# Pairing with a strand and covering a helix on an acetyltransferase domain

This site poses a double chemical problem. An exposed β-strand offers backbone groups that need precisely aligned hydrogen-bond partners, while the helices beside it present nonpolar surface bordered by charges. The target is an N-acetyltransferase domain-containing protein from Hyphomonadaceae, and its partner is a 79-residue minibinder.

Target sequence: MTLYVRDIRPSDRTRLTRLWESCALDPAAPRTAEHLDRALMDRSRTLLVGHVGTQLVASVMTGLAGDHGWVRCLAVAPAHRLHGHGREMMEEAGLWLAARGARTIDLIVEEGADIAEAFCQQIGFARQDAHRYSKGLLQEIPAS

Starting binder: MVIFRITIREFFKHLAERAVEKMKDNMPEDERKDLLKIFEEMLDKFNGTEGFFLLFKLLKTFLFLLRRRRRRRRRRRRR

Folding the sequences together gives this model.
């Protein structure tokens, strides 16, 4: 099962909304449209989408603040989980950031997402709770 | 909300580890470990992410050629 990853296109909006709904990400939240619009207009960020065949099954948001990369909002369709697609999306986000000069990658994870922590450990991320404000990395995204 | 961090160097080390692990049918564990050690040492010689991209592309090309060599042996017997 091969995952193909690319930057989002305006034509992906409906399928992306359905993916987010299937992952309990509220597509009607005020920030959903803002995130998509920024990914389409702001060269410092993008939303990556992953396909198996013609089906959109994954997405992840990524961007730069200076030479510090960030990754947020990883979503994988429930029916396609446990196939390594989350890891593949994270790897593609990292490559996107590396191509644009990132020196570090910060994964921003909602509290209580245990699956995300195990996934992070497999890739080699280190937890950074004490330094969340020390960089301008989150200047575009408010702290929760 | 929790933040997890990895350096670009460690990220490319992770990518190399994944790529080499997929070669376990073609390369013994000791050789895979040696290759990864060489790759990690080369990461230390290059400055910046452009060098890491080049190193990773070279690694992938090498691994592809090893897999292709196995395919050629199979197809040669069809002749």
């Amino acid at each position: 099962m091969t995952l193909y990853v690319r930057d989002i296109r305006p034509s992906d909006r409906t399928r992306l909304t359905r993916l987010w709904e299937s992952c309990a990400l509220d597509p009607a939240a005020p920030r959903t449209a803002e995130h998509l619009d920024r990914a389409l207009m702001d060269r410092s960020r993008t939303l990556l989408v992953g396909h198996v065949g013609t089906q959109l099954v994954a997405s992840v948001m990524t961007g730069l603040a200076g030479d510090h990369g960030w990754v947020r909002c990883l979503a994988v369709a429930p029916a396609h989980r446990l196939h390594g697609h989350g890891r593949e999306m994270m790897e593609e986000a990292g490559l996107w950031l590396a191509a644009r000069g990132a020196r570090t990658i910060d994964l921003i994870v909602e509290e209580g997402a245990d699956i995300a922590e195990a996934f992070c450990q497999q890739i080699g991320f280190a937890r950074q709770d004490a330094h969340r404000y020390s960089k301008g990395l989150l200047q575009e995204i408010p702290a929760s | 909300m929790v933040i997890f961090r990895i350096t670009i160097r460690e990220f490319f080390k992770h990518l190399a580890e994944r790529a080499v692990e997929k070669m376990k049918d073609n390369m013994p564990e000791d050789e895979r470990k040696d290759l990864l050690k060489i790759f990690e040492e080369m990461l230390d010689k290059f400055n910046g992410t452009e060098g890491f991209f080049l190193l990773f592309k070279l690694l992938k090309t090498f691994l592809f050629l090893l897999r292709r060599r196995r395919r050629r042996r199979r197809r040669r017997r069809r002749r």

All structures and outcomes here are computed predictions, and no binding has been measured.

At the start, the binder's first strand runs along the target's, with V2, F4 and I6 bonding to the backbones of target V109, L107 and I105. The binder's first and third helices cover the target helix carrying E91, L95 and A98. Each trial mutates the running best, initially this starting design.

## The paired strand and the helix beside it

Trial 1 models M1N, F4I and R5I together, and they appear to impair binding severely. Binder F4 originally lies among target V109, E117, C120, F125, A126 and R127, whereas isoleucine keeps only the backbone bond to L107. Binder I5 touches target Y133 but lacks arginine's salt bridge to D106 and backbone bond to A126. N1 only grazes target I108, and the binder shifts. Lost aromatic packing and lost charge pairing are both plausible causes.

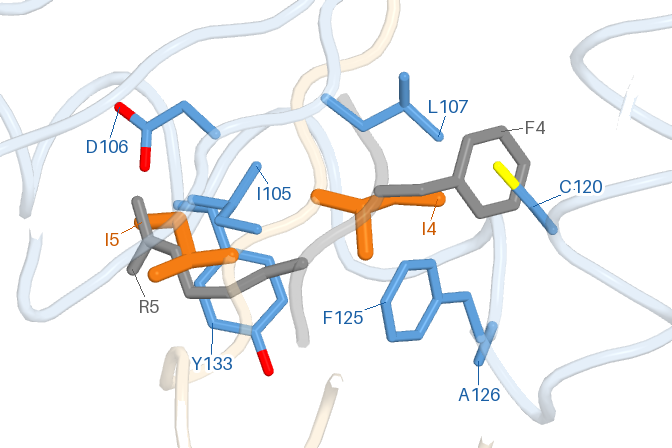
F4I and R5I near target D106, C120 and F125, with old side chains in gray, new ones in orange and target residues in blue. Only one of the repeated predictions is pictured each time, with dashes for its possible hydrogen bonds; a bond that most other predictions lack is treated as absent in the text.

In trial 2, the I6F change is predicted to be roughly neutral for binding. Phenylalanine keeps the backbone bond to target I105 and the contacts with I105 and F125, exchanging G124 for L107 and I123. This nonpolar patch seems to accept a larger side chain without rewarding it, and I6 stays.

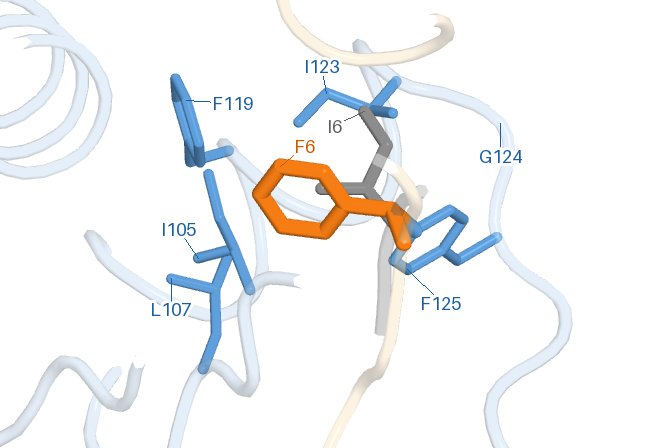
I6F among target I105, L107, I123 and F125.

Introduce H14N, as trial 3 does, and what you get is a predicted decline in binding. On the binder's first helix, histidine hydrogen-bonds to target E91 and rests against E91 and I123. Asparagine only brushes I123 and G124. Its amide can also donate hydrogen bonds, so the likely difficulty is its shorter reach.

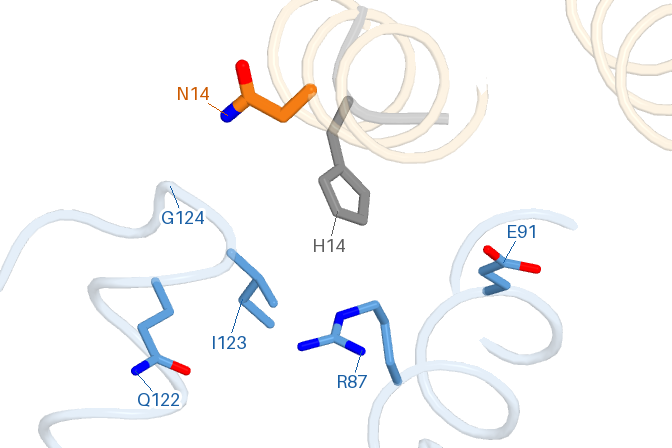
H14N with target E91, I123 and G124.

The binder bearing V2Q, R5H and R18Y in trial 4 is expected to engage the target about as tightly as the running best does, and it is not adopted. Q2 keeps the backbone bond to target V109 but leaves R127. H5 replaces the salt bridge to target D106 with a hydrogen bond. Y18 gives up a salt bridge to target E91 but also removes a positive charge from beside R87, so these effects may offset each other.

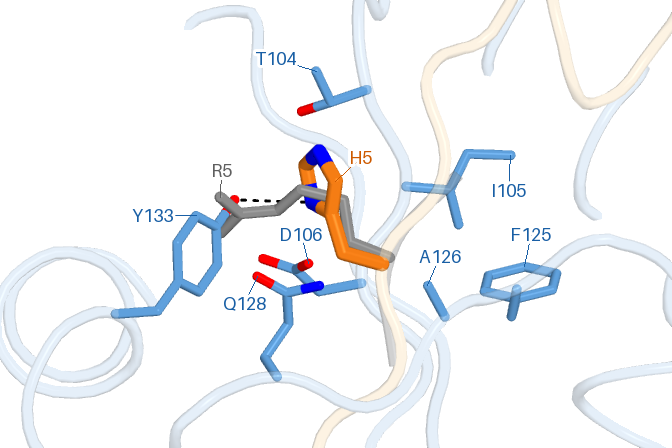
R5H beside target T104, D106 and Q128.

For R5Q, L15R and F53W in trial 5, predicted affinity is diminished versus the running best. Q5 hydrogen-bonds to target D106 and Y133 in place of the salt bridge. R15 trades leucine's packing against target E91 and L95 for a salt bridge to E91, and W53 retains target L95 but loses A98 and A99. The new ion pair may be poor compensation for uncovering nonpolar surface, although no single mutation can be blamed.

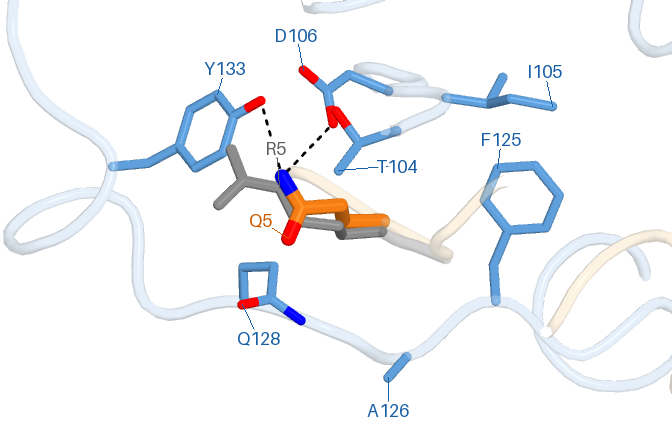
R5Q with target D106, Q128 and Y133.

What is modeled in trial 6 is R5P alone, and it appears to impair binding. The salt bridge to target D106 and the backbone bond to A126 disappear, as does the bond between binder I3 and target Q128. Proline has no amide hydrogen and restricts the backbone, which probably disturbs strand pairing beyond its own position.

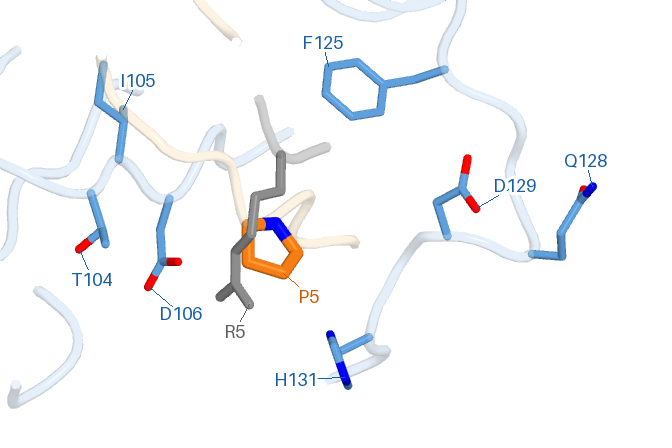
R5P near target I105, D106 and F125.

In trial 7, the combination of F4W, R5K and F12E is predicted to hurt binding. W4 retains much of phenylalanine's environment, and K5 preserves the salt bridge to target D106. The conspicuous loss is at binder position 12, where a ring covering target L95 and A98 becomes a carboxylate that scarcely reaches A98. Charge suits that nonpolar surface poorly, making F12E a reasonable but unproven suspect.

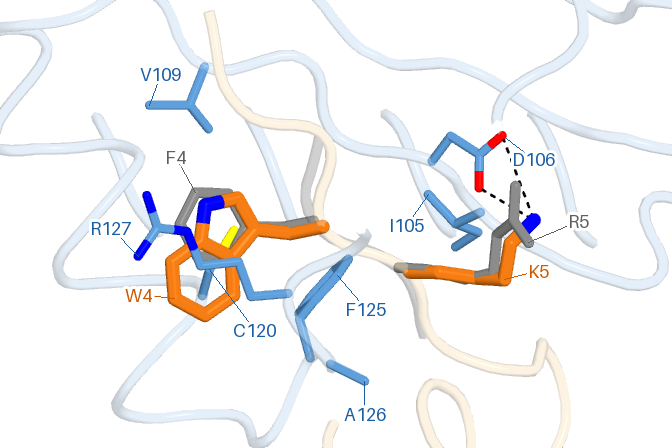
F4W and R5K with target D106, V109, C120 and F125.

## The rim near target I123

Introduce E17R in trial 8 and the result is an improvement in computed binding, so this design becomes the running best. Glutamate has no persistent target contact, and arginine only skims target I123, while binder I6 gains contact with that same residue. The charge reversal might act indirectly, but these contacts do not clearly explain the gain.

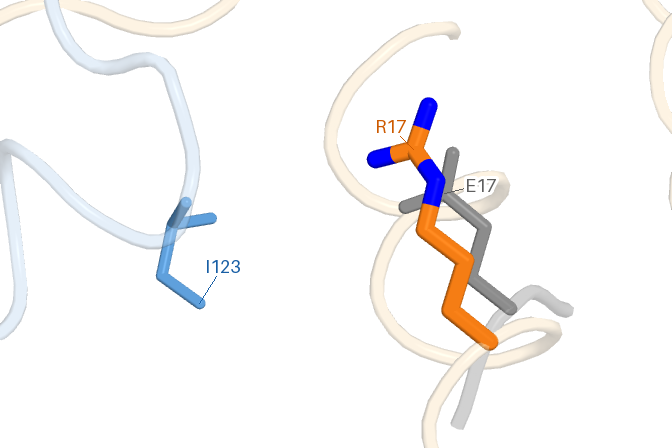
E17R and target I123.

## The strand's backbone partners and the third helix

In trial 9, the binder bearing V2L is modeled as engaging the target about as tightly as the running best does. Leucine keeps the backbone bond to target V109 and loses valine's contact with R127. As with glutamine earlier, the backbone seems to matter more here than the side chain. V2 stays.

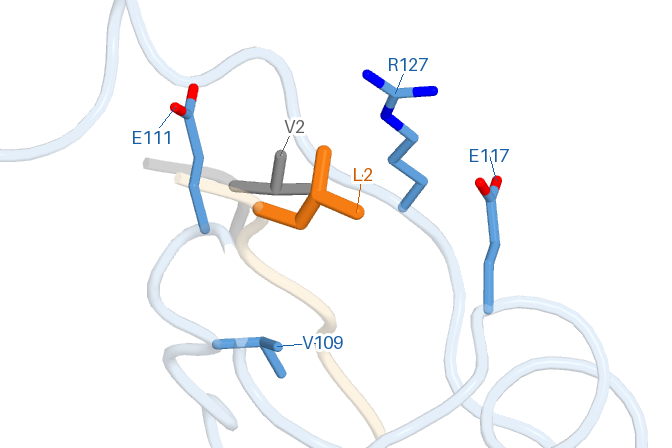
V2L near target V109 and R127.

With I3G, I6L and F53V in trial 10, predicted affinity is improved over the running best. Binder I3 lies against target D106, Q128 and Y133 and bonds to the backbone of Q128. Glycine sheds those contacts and bonds to target H131 as the binder repositions. L6 keeps target I105 and F125 while exchanging I123 and G124 for L107, and V53 touches target L95 as well as A98 and A99.

Elsewhere, binder F4 gains target A130, and binder F11 gains target M90 and L107. Removing a side chain may let the strand settle differently and seat these rings better, though this trial cannot divide the credit. All three mutations join E17R in the running best.

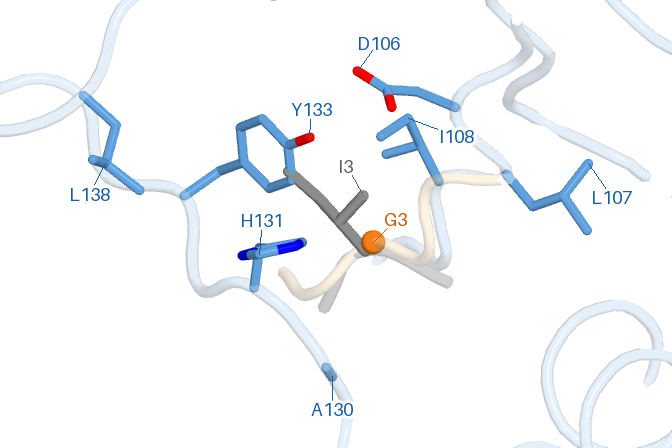
I3G with target D106, H131 and Y133.

Trial 11 models F4A, R5H and F56L, which appear to impair binding greatly. Alanine touches target L107 and I123 but loses the ring's contacts with C120, F125, A126, D129 and A130. H5 hydrogen-bonds to target D106 in place of the salt bridge. On the third helix, F56 spans target E91 and L95, whereas leucine reaches only L95. The binder also shifts. Since H5 is tolerated in trial 4, the missing phenyl rings are the likelier cause.

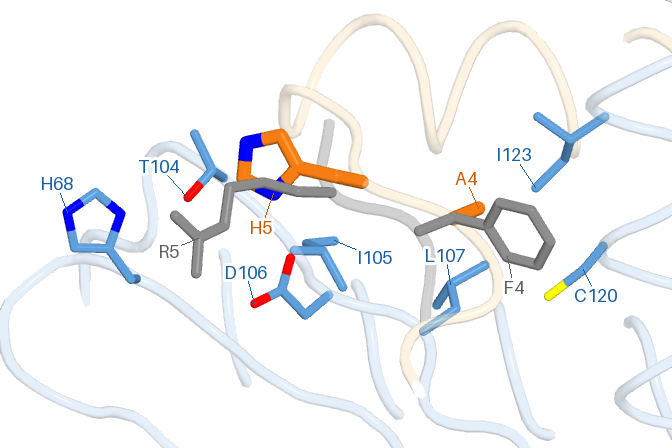
F4A and R5H near target D106, L107, C120 and I123.

In trial 12, the set I8V, A19Q and F56I is predicted to hurt binding badly. V8 preserves isoleucine's contacts with target A102, R103 and I105. Q19 loses alanine's faint touch on target R87 and E91, and I56 has no lasting contact where phenylalanine covers E91 and L95. Binder F11 also withdraws from target M90, L107 and F119. Weaker packing across the target helices is a plausible explanation, with F56I a possible contributor.

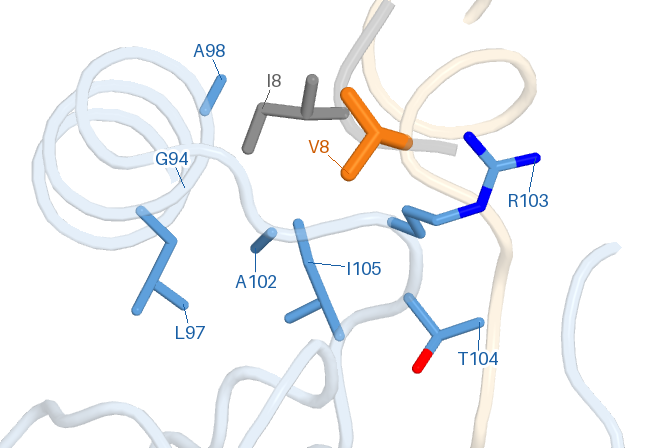
I8V beside target A102, R103 and I105.

## Around target D106 and the adjoining helices

Introduce R5K alone in trial 13 and you get essentially no shift in predicted binding. Lysine lies against target D106 and maintains the salt bridge, suggesting that either positive group can serve this carboxylate. The running best keeps R5.

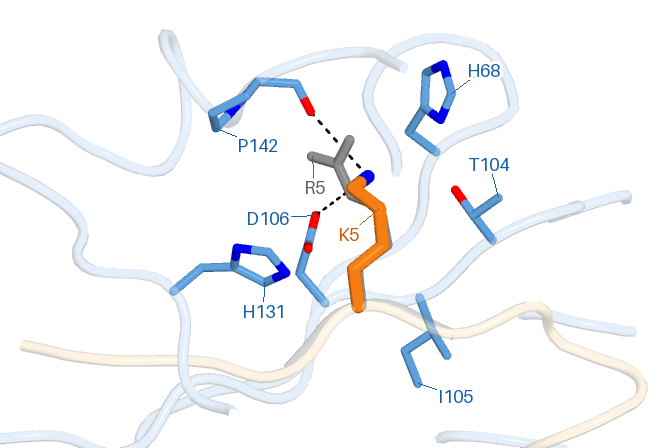
R5K with target T104 and D106.

The binder bearing G3T in trial 14 is predicted to engage the target far less tightly than the running best does. Threonine contacts target D106 and Q128, and its backbone bonds to Q128 instead of H131, much as the original isoleucine's does. The binder moves, with F4 losing target A130 and L6 losing its packing against target I105 and L107. This single mutation supports the inference that the newer arrangement depends on glycine and accommodates a β-branched side chain poorly.

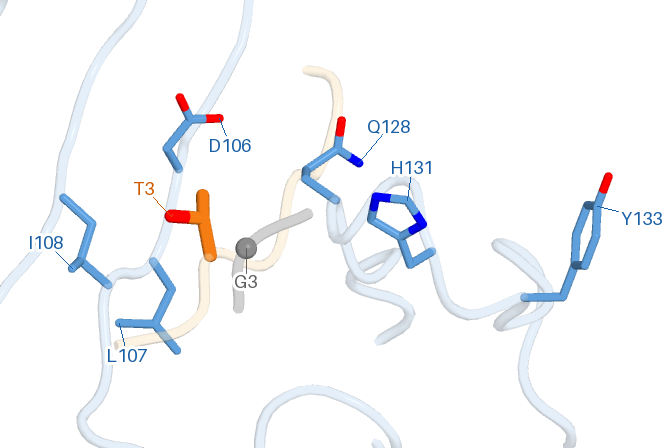
G3T near target D106, Q128 and H131.

For R5Y, R18E and F56L in trial 15, computed affinity is sharply diminished versus the running best. Y5 leans on target T104 and Y133 without a salt bridge to D106. E18 forms a salt bridge with target R87 but abandons arginine's contacts with Q122 and I123, and L56 again loses target E91. The new charge pair apparently cannot offset the combined losses.

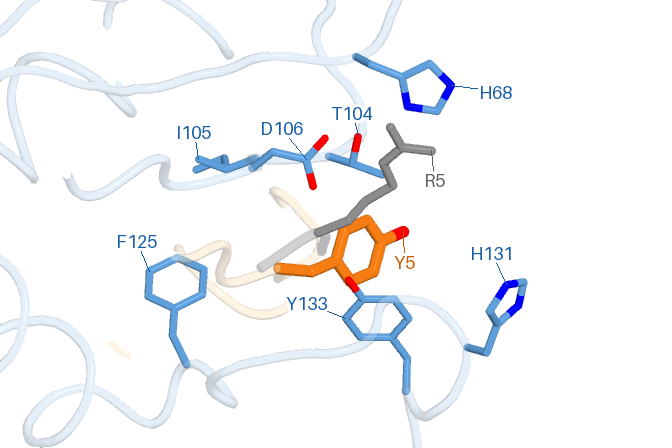
R5Y with target T104, D106 and Y133.

What is modeled in trial 16 is F4L with E50T and K60L, and it appears to impair binding severely. L4 contacts only target L107, leaving the ring's site around C120 and F125. T50 loses a marginal contact with target A98. L60 removes a positive charge near target R87 but also the salt bridge to E91. Both the vacated aromatic site and the broken ion pair could contribute.

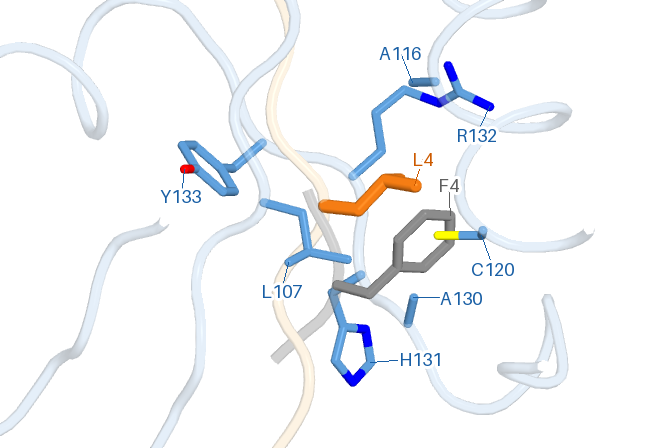
F4L among target L107, C120 and A130.

## The interface as a whole

The best design overall comes from trial 10. It carries I3G, I6L, E17R and F53V and is predicted to bind better than the start, with a confidently modeled interface.

Final binder: MVGFRLTIREFFKHLARRAVEKMKDNMPEDERKDLLKIFEEMLDKFNGTEGFVLLFKLLKTFLFLLRRRRRRRRRRRRR

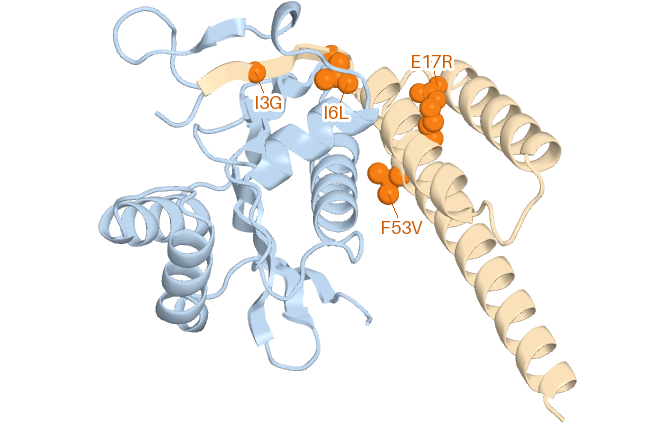
The final complex, with the target in pale blue, the binder in pale orange and side chains that differ from the start as orange spheres.

The predictions favor a binder whose backbone pairs with target V109, L107, I105 and R103 through positions 2, 4, 6 and 8, and with target Y133 and H131 through positions 1 and 3. In this arrangement, position 3 favors glycine. Position 2 is tolerant, and position 6 accepts sizeable nonpolar residues. Arginine or lysine at position 5 complements target D106, whereas proline is disfavored there.

Around that strand, the favored binder keeps phenylalanine at position 4, against target C120 and F125, and at position 56, over target E91 and L95. Every design replacing either is predicted to bind worse, although each also carries other mutations. Binder F11, F12, L15 and V53 supply further nonpolar cover for the target helices. At the rim, the predictions prefer histidine to asparagine at binder position 14 and arginine to glutamate at 17, while K60 pairs with target E91. They argue against interrupting the strand's hydrogen bonds, restoring a branched side chain at position 3, shrinking the rings at 4 and 56, or exchanging nonpolar packing at 12 and 15 for charge.